# Side-chain changes in a minibinder against a zinc-finger domain protein

The surface this binder covers is mostly hydrophobic and falls into two parts. One is a strand edge and loop lying beside a helical stretch that carries an aspartate. The other, near the C-terminus, is a cluster of phenylalanines and leucines with a lysine among them. The target is a transcription factor zinc-finger domain-containing protein from Gammaproteobacteria, and the binder is a 68-residue minibinder with an N-terminal tail and two helices. All structures here are modeled, and every effect on binding is a computed estimate that no experiment has tested.

Target sequence: MKCPKCSSDFEQLQTPLGDVERCTECKGLWIDAYEVEAMKPLADVIDSGDEEIGKAFNVIDRINCPVCPNNQLLRLVDPKQPHIWFESCPTCKGRFYDAGEFKDLATLDLSDFFKKFGLVERL

Starting binder: QPPVIQMTPADVLEHVRRKYRSEYEALAEEFRRLHAGDEEAERVIEERRREMRRIFDEMLRRLEARMQ

This is the structural model for those sequences.
Amino acid sequence: MKCPKCSSDFEQLQTPLGDVERCTECKGLWIDAYEVEAMKPLADVIDSGDEEIGKAFNVIDRINCPVCPNNQLLRLVDPKQPHIWFESCPTCKGRFYDAGEFKDLATLDLSDFFKKFGLVERL
Amino acid sequence: QPPVIQMTPADVLEHVRRKYRSEYEALAEEFRRLHAGDEEAERVIEERRREMRRIFDEMLRRLEARMQ
């Protein structure tokens, strides 16, 4: 399986919360849609890539699913964090996050959680 | 060499606990800064810490169950 943005190999990251694939070069993440919420508690561990490198790869679109033959990914925004981009396969539902995006998503979700419990909400 | 993510369920729980505690303390420091000189600020922080502790414990129990 090859990274849809830089054609490098993926490596599998196995955790007690599930498995993800990470590009060995650009460090973008390939995550099954059903695993996305489950993996957020470890986002800072699995998303180890350089945010500047990830940002540079954001400009590459119209990429193919690394699993499904001849299937283009759709560029979408997260429904709760709309400035977080990902590429999604309409068939297998895998999601590609450029380096840094998944960690940012989880951080923003964590910030929203704390807003509900008080210290930030009055600001 | 590929990075090794060898974490036991206990390692995951401790990692998450530390991250949540660290995030709360960062928000508490920002709150102190915004309310410098307000004697009630520390009481509010401590009261909210107790509430968050109960919620964190429940979230950690659910997380532990997912890894079984």

The binder's tail, the start of helix 1 and the end of helix 2 cover the patch around target Pro16, Leu17, Leu42 and Val45. The middle portions of both helices cover target Phe113, Phe114, Phe117 and Leu119. Each mutant is made from, and compared with, the working design, meaning the best sequence so far.

1. The H15I/F31L mutant is predicted to bind less tightly than the starting design, which stays in place. In helix 1, Ile15 lies against target Leu42 and Val45 but cannot make the histidine's hydrogen bond to Asp44. Leu31 loses the hold that the larger phenylalanine has on target Leu119. The tail picks up hydrogen bonds to target Gln14, apparently too little to compensate, and either change could be responsible.

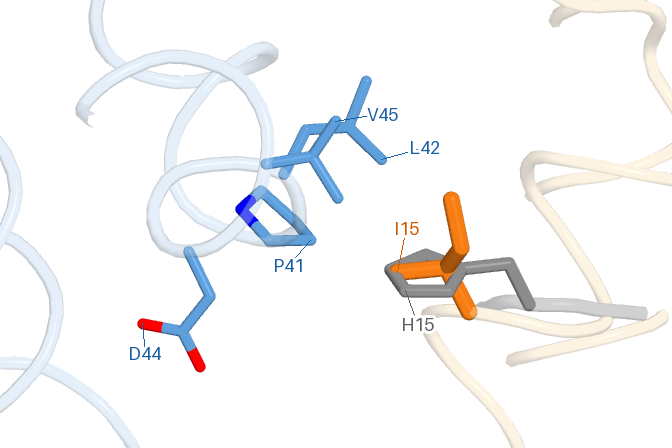
H15I beside target Pro41, Leu42, Asp44 and Val45, with the old side chain in gray, the new one in orange and target residues in blue. Throughout, dashed lines are the polar contacts of just the one model drawn; the discussion ignores those that don't recur across predictions.

2. Predicted binding after E51I/M67A is greatly reduced. In helix 2 of the working design, Glu51 only grazes target Phe117, whereas Met67 rests on target Pro16 and Leu17. The mutant cannot be placed reliably on the target, so there are no new contacts to read. Losing the long methionine is a plausible cause, though the two changes are not separated.

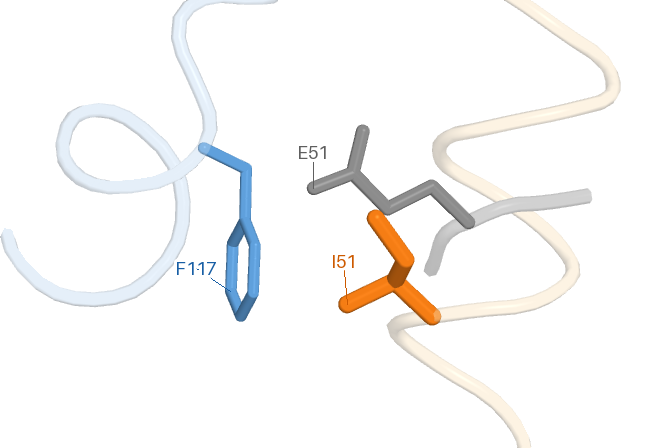
E51I with target Phe117.

3. It would seem that Y20F/R66K leaves computed affinity about where it was, and neither change is kept. Binder Tyr20 touches target Leu110, and Phe20 adds Phe113 and Phe114, natural neighbors for a nonpolar ring. At the end of helix 2, Lys66 gives up the arginine's contact with target Ala38. The effects may cancel, or both may be small.

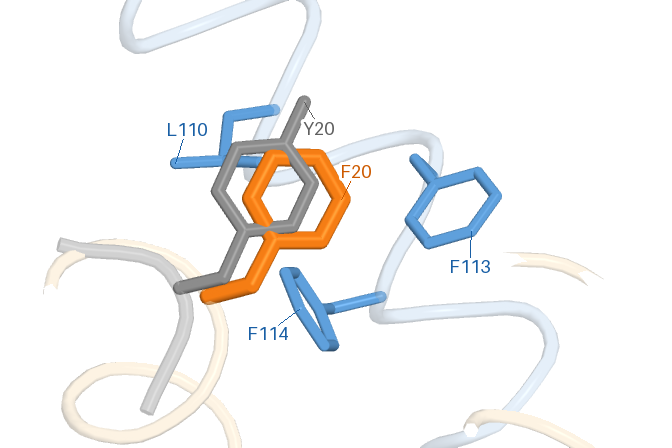
Y20F with target Leu110, Phe113 and Phe114.

4. The predicted outcome for I5N, relative to the working design, is a gain. In the tail, Ile5 sits against target Leu13, Val45 and Ile46. Asn5 instead hydrogen-bonds to the backbone of target Gln14, while binder Val4 takes up contact with target Val45. The tail probably benefits from a polar link to the strand while its neighboring valine covers the hydrophobic surface. I5N is carried forward.

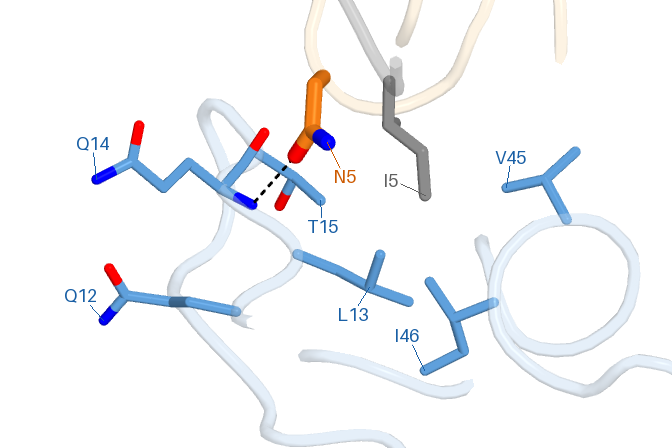
I5N with target Leu13, Gln14, Val45, Ile46 and their neighbors.

5. The H15Y/Y24F mutant is expected to perform on par with the working design and is set aside. Tyr15 trades the hydrogen bond to target Asp44 for contact with Leu42, much as isoleucine does, which suggests that this bond is not indispensable. Binder Phe24 meets target Phe114 and Leu119 just as the tyrosine does, so those contacts seem to need only the ring.

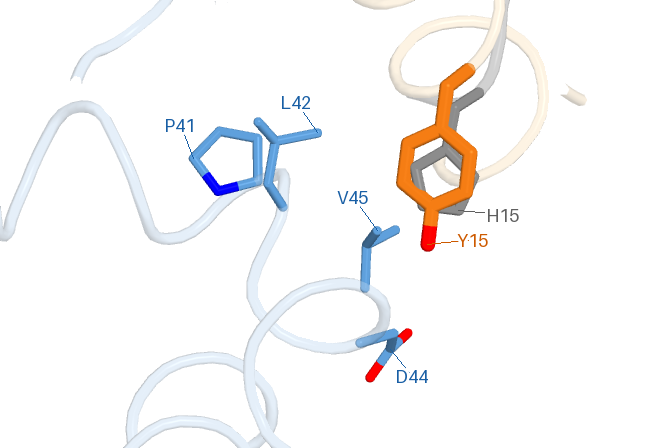
H15Y with target Pro41, Leu42, Asp44 and Val45.

6. With V4I/R66K, modeled binding is likely level with the working design, which is retained. Binder Ile4 covers the same target residues as valine, Leu13 and Val45. Lys66 loses both the arginine's contact with target Ala38 and the hydrogen bond it makes, in this background, to the backbone of target Leu17. Lysine has now been tolerated in two pairings, so those arginine contacts probably contribute little.

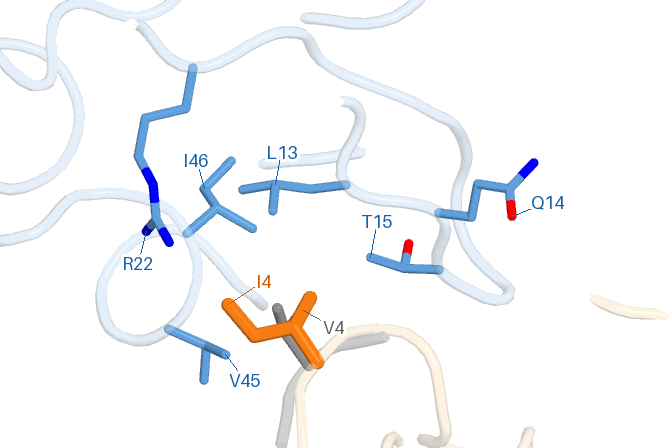
V4I with target Leu13, Val45, Ile46 and nearby residues.

7. The V4H/V12M mutant is predicted to bind far less tightly than the working design. No trustworthy model of its complex emerges. Before the change, binder Val12 nestles among target Pro16, Leu17 and Leu42, where a longer methionine may not fit. His4 also puts a polar ring where valine covers target Leu13 and Val45. Either could unsettle this end of the interface.

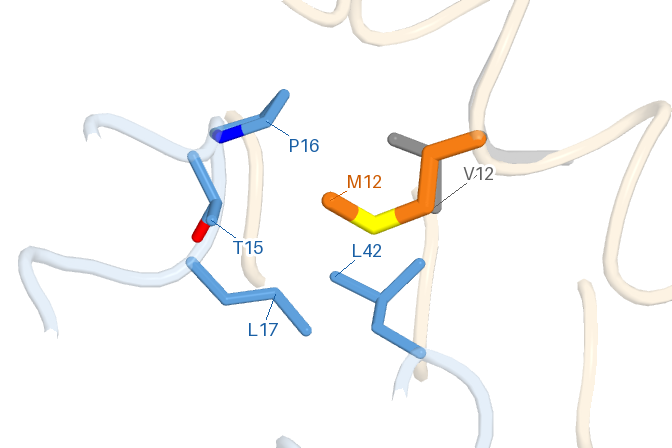
V12M with target Thr15, Pro16, Leu17 and Leu42.

8. Computed binding after Y24F/I55D is improved. In helix 2, Asp55 keeps the isoleucine's contacts with target Phe113 and Phe117 and adds a salt bridge to Lys116. Binder Phe24 stays against target Phe114 and Leu119. The new charge pair is an attractive explanation, since Y24F brings no gain in mutant 5, but neither change is tested alone. Both join I5N in the working design.

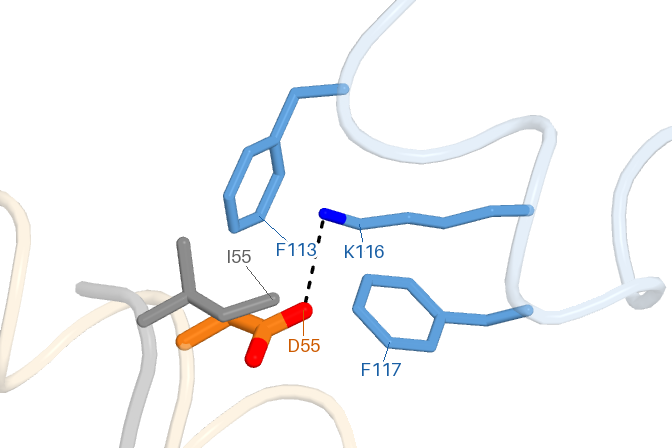
I55D with target Phe113, Lys116 and Phe117.

9. A26R/V44F appears to leave predicted affinity unchanged and is not adopted. Binder position 26 makes no lasting contact with the target as either alanine or arginine. In helix 2, Phe44 reaches target Leu119, which the valine does not. Binder Phe24 and Phe31 already serve that leucine, so another ring may have little left to bury.

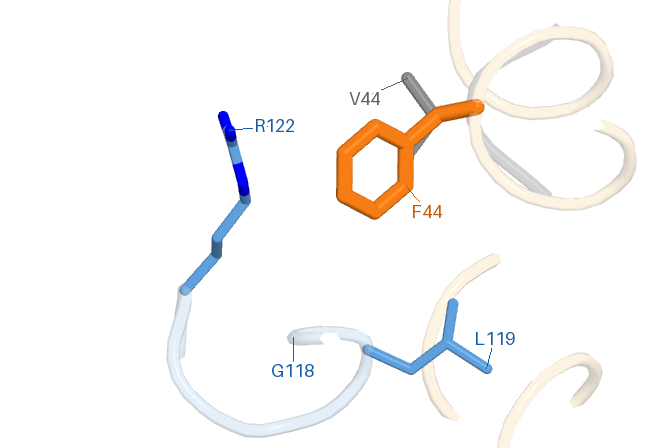
V44F with target Gly118, Leu119 and Arg122.

10. For R21E, the computed comparison with the working design is a wash. Neither arginine nor glutamate at this helix 1 position engages the target steadily, which fits the indifference to a charge reversal. Binder His15 slips off target Val45 at no evident cost. The working design is left as it is.

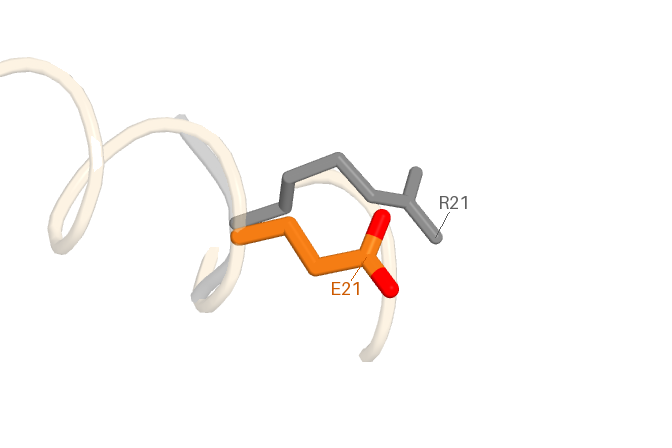
R21E, with no target residue near enough to be drawn.

11. The P9R/L27V mutant is modeled to perform worse than the working design. At the start of helix 1, Arg9 still touches target Pro16 but lacks the proline's rigidity. The shorter Val27 keeps target Val120 and gains Leu119, yet loses Phe114. Weaker packing on that ring could explain the loss, as could valine's poorer fit in a helix or the removal of the proline.

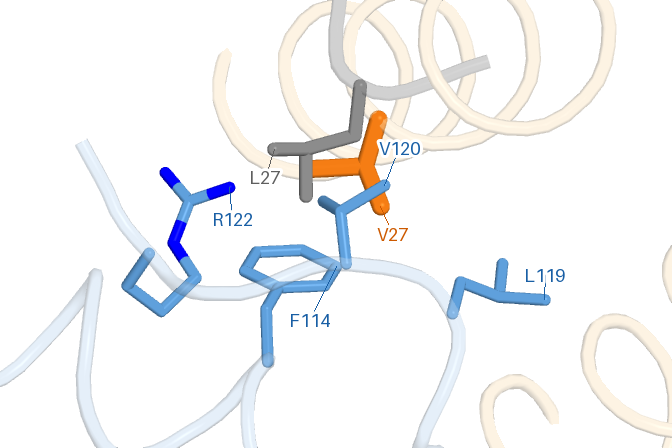
L27V with target Phe114, Leu119, Val120 and Arg122.

12. With N5Y/R66F, the prediction is a much looser complex. Binder Asn5 only brushes target Gln14 in the current model, while Tyr5 touches target Leu13 and pairs backbone to backbone with Gln14. Binder Phe66 keeps target Ala38 and adds Leu17. Against these apparent gains, binder Val4 loses target Val45, hinting at a shifted tail, but the contacts do not account for so large a drop.

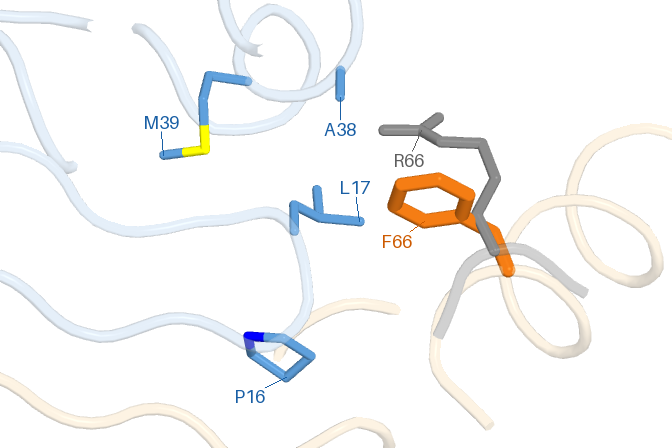
R66F with target Pro16, Leu17, Ala38 and Met39.

13. The V4L/E23M mutant is predicted to bind about as tightly as the working design and is not kept. Binder Leu4 extends the valine's footprint on target Leu13 and Val45 to Thr15 and Ile46. Binder Met23 lies on target Leu110 and Phe114, as the glutamate does, presumably through its aliphatic stem. Making both positions more hydrophobic brings no net benefit.

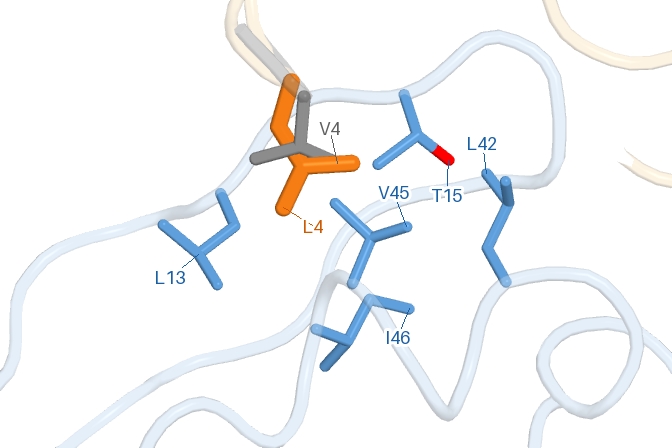
V4L with target Leu13, Thr15, Leu42, Val45 and Ile46.

14. Modeled binding after F24Y/E51Y is essentially unchanged, and the working design stands. Binder Tyr24 holds target Phe114 but lets go of Leu119, and binder Tyr51 takes over the glutamate's contact with target Phe117. Unless the effects offset each other, position 24 accepts either ring and position 51 gains little from having one.

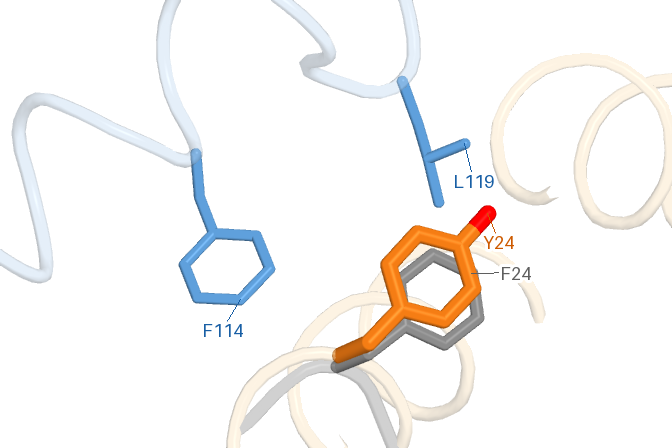
F24Y with target Phe114 and Leu119.

15. It would seem that D38N/D55E leaves predicted affinity where it was, so neither change is taken up. Binder residue 38, in the loop between the helices, has no stable target contact in either form. Glu55 preserves the salt bridge to target Lys116 and the packing against Phe113 and Phe117. The negative charge probably matters more here than the length of the side chain.

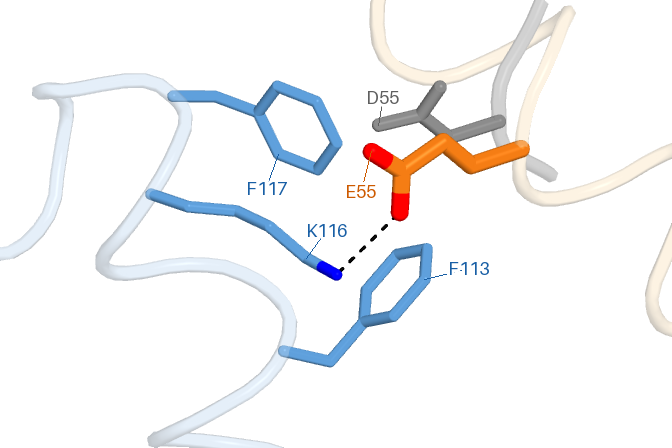
D55E with target Phe113, Lys116 and Phe117.

16. The computed outcome for N5Y/H35Y is a large loss against the working design. Binder Asn5 and His35 make only glancing contact with target Gln14 and Leu123, respectively, and the mutant gives no dependable bound structure. Both mutants carrying Tyr5 fare very badly, which casts suspicion on a bulky ring at this tail position, although each has a second change.

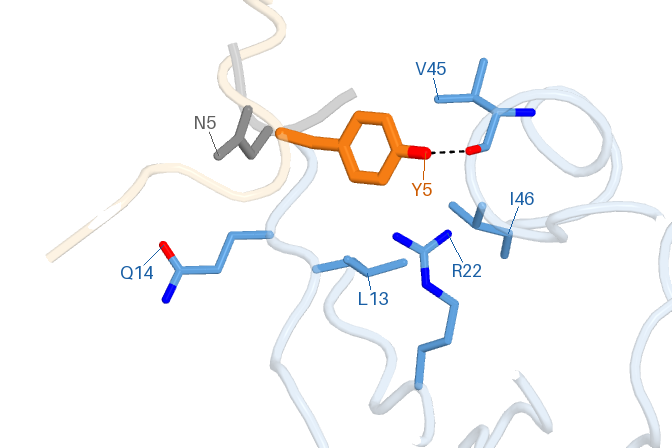
N5Y with target Leu13, Gln14, Arg22, Val45 and Ile46.

17. The V16I/H35N mutant is expected to perform about as well as the working design and is not carried forward. Binder Ile16 settles more fully on target Pro41. At the end of helix 1, Asn35 meets target Arg122 and Leu123 and hydrogen-bonds to the latter's backbone. Other contacts form too, but binder Met7, His15 and Leu27 lose target Leu42, Val45 and Val120, respectively, so the interface may simply be redistributed.

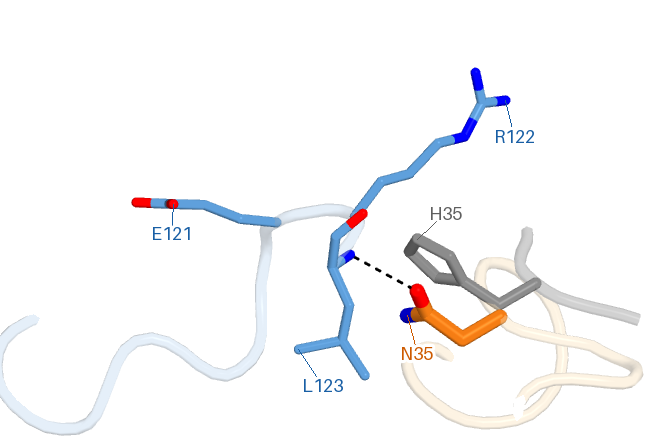
H35N with target Glu121, Arg122 and Leu123.

18. With M7W/R66E, predicted binding is likely on par with the working design, which again stays. In the tail, Trp7 keeps the methionine's contact with target Leu42 and adds Val45. Binder Glu66 leaves target Ala38 and only skims Leu17. Position 7 seems to have room for a large ring, and position 66 does not appear to need a positive charge.

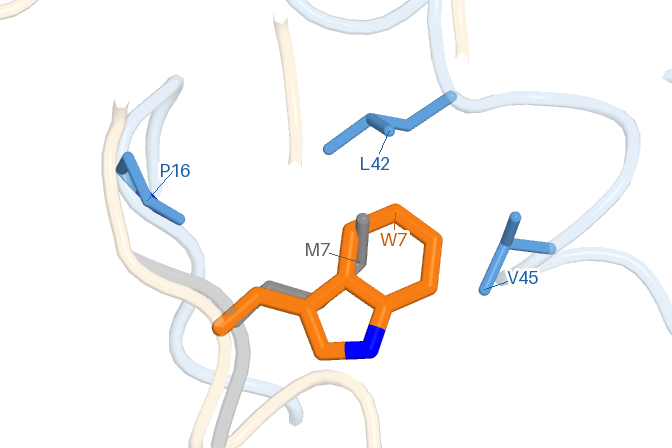
M7W with target Pro16, Leu42 and Val45.

19. The R21E/F56L mutant is predicted to bind more tightly than the working design. Binder Glu21 remains clear of the target, and residue 56 in helix 2 only grazes target Phe113, whether phenylalanine or leucine. Because R21E alone is neutral on this same background, the gain points to F56L, by itself or together with Glu21. Binder Lys19 gains packing against target Asp44 while binder His15 loses target Val45, which hardly explains the result. The smaller leucine may let the helices settle differently. Both changes are kept.

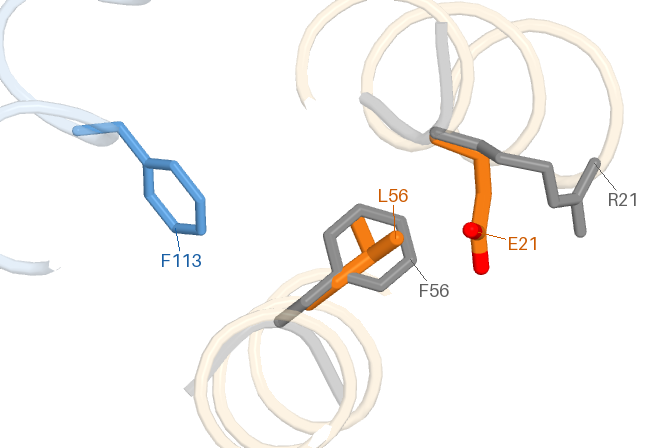
F56L and R21E, with target Phe113.

The best design overall is mutant 19, which carries I5N/R21E/Y24F/I55D/F56L. It is predicted to bind far better than the starting design, and its interface is modeled with confidence.

Final binder: QPPVNQMTPADVLEHVRRKYESEFEALAEEFRRLHAGDEEAERVIEERRREMRRDLDEMLRRLEARMQ

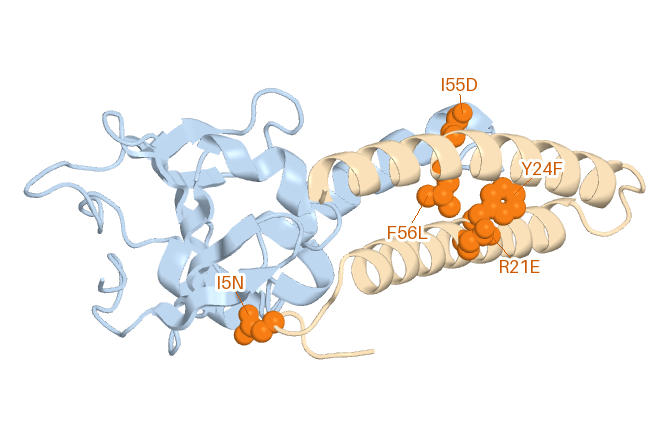
The whole final complex, with the target in pale blue, the binder in pale orange and the side chains that differ from the start as orange spheres.

On the target's aromatic patch, the predictions favor hydrophobic packing with an acidic residue alongside. Binder Tyr20, Phe24, Leu27, Phe31 and Met52 together cover target Leu110, Phe113, Phe114, Phe117 and Leu119. Either phenylalanine or tyrosine appears acceptable at binder positions 20 and 24, and either aspartate or glutamate at 55 can pair with target Lys116. At binder position 56, leucine is favored over phenylalanine, at least alongside Glu21.

On the other patch, the favored designs have an aliphatic residue at binder position 4 for target Leu13 and Val45, and a small polar asparagine at 5 beside the backbone of target Gln14. They keep binder Val12 and Met67 against target Pro16 and Leu17, and binder Lys19 paired with target Asp44.

The predictions argue against tyrosine at binder position 5. They also suggest caution over shortening Leu27, Phe31 or Met67, enlarging Val12 or putting histidine at 4, although all of these warnings come from paired changes. Extra hydrophobic bulk at binder positions 4, 7 and 44 adds contacts with no evident gain in predicted binding, so matching the local chemistry of this target appears to matter more than touching more of it.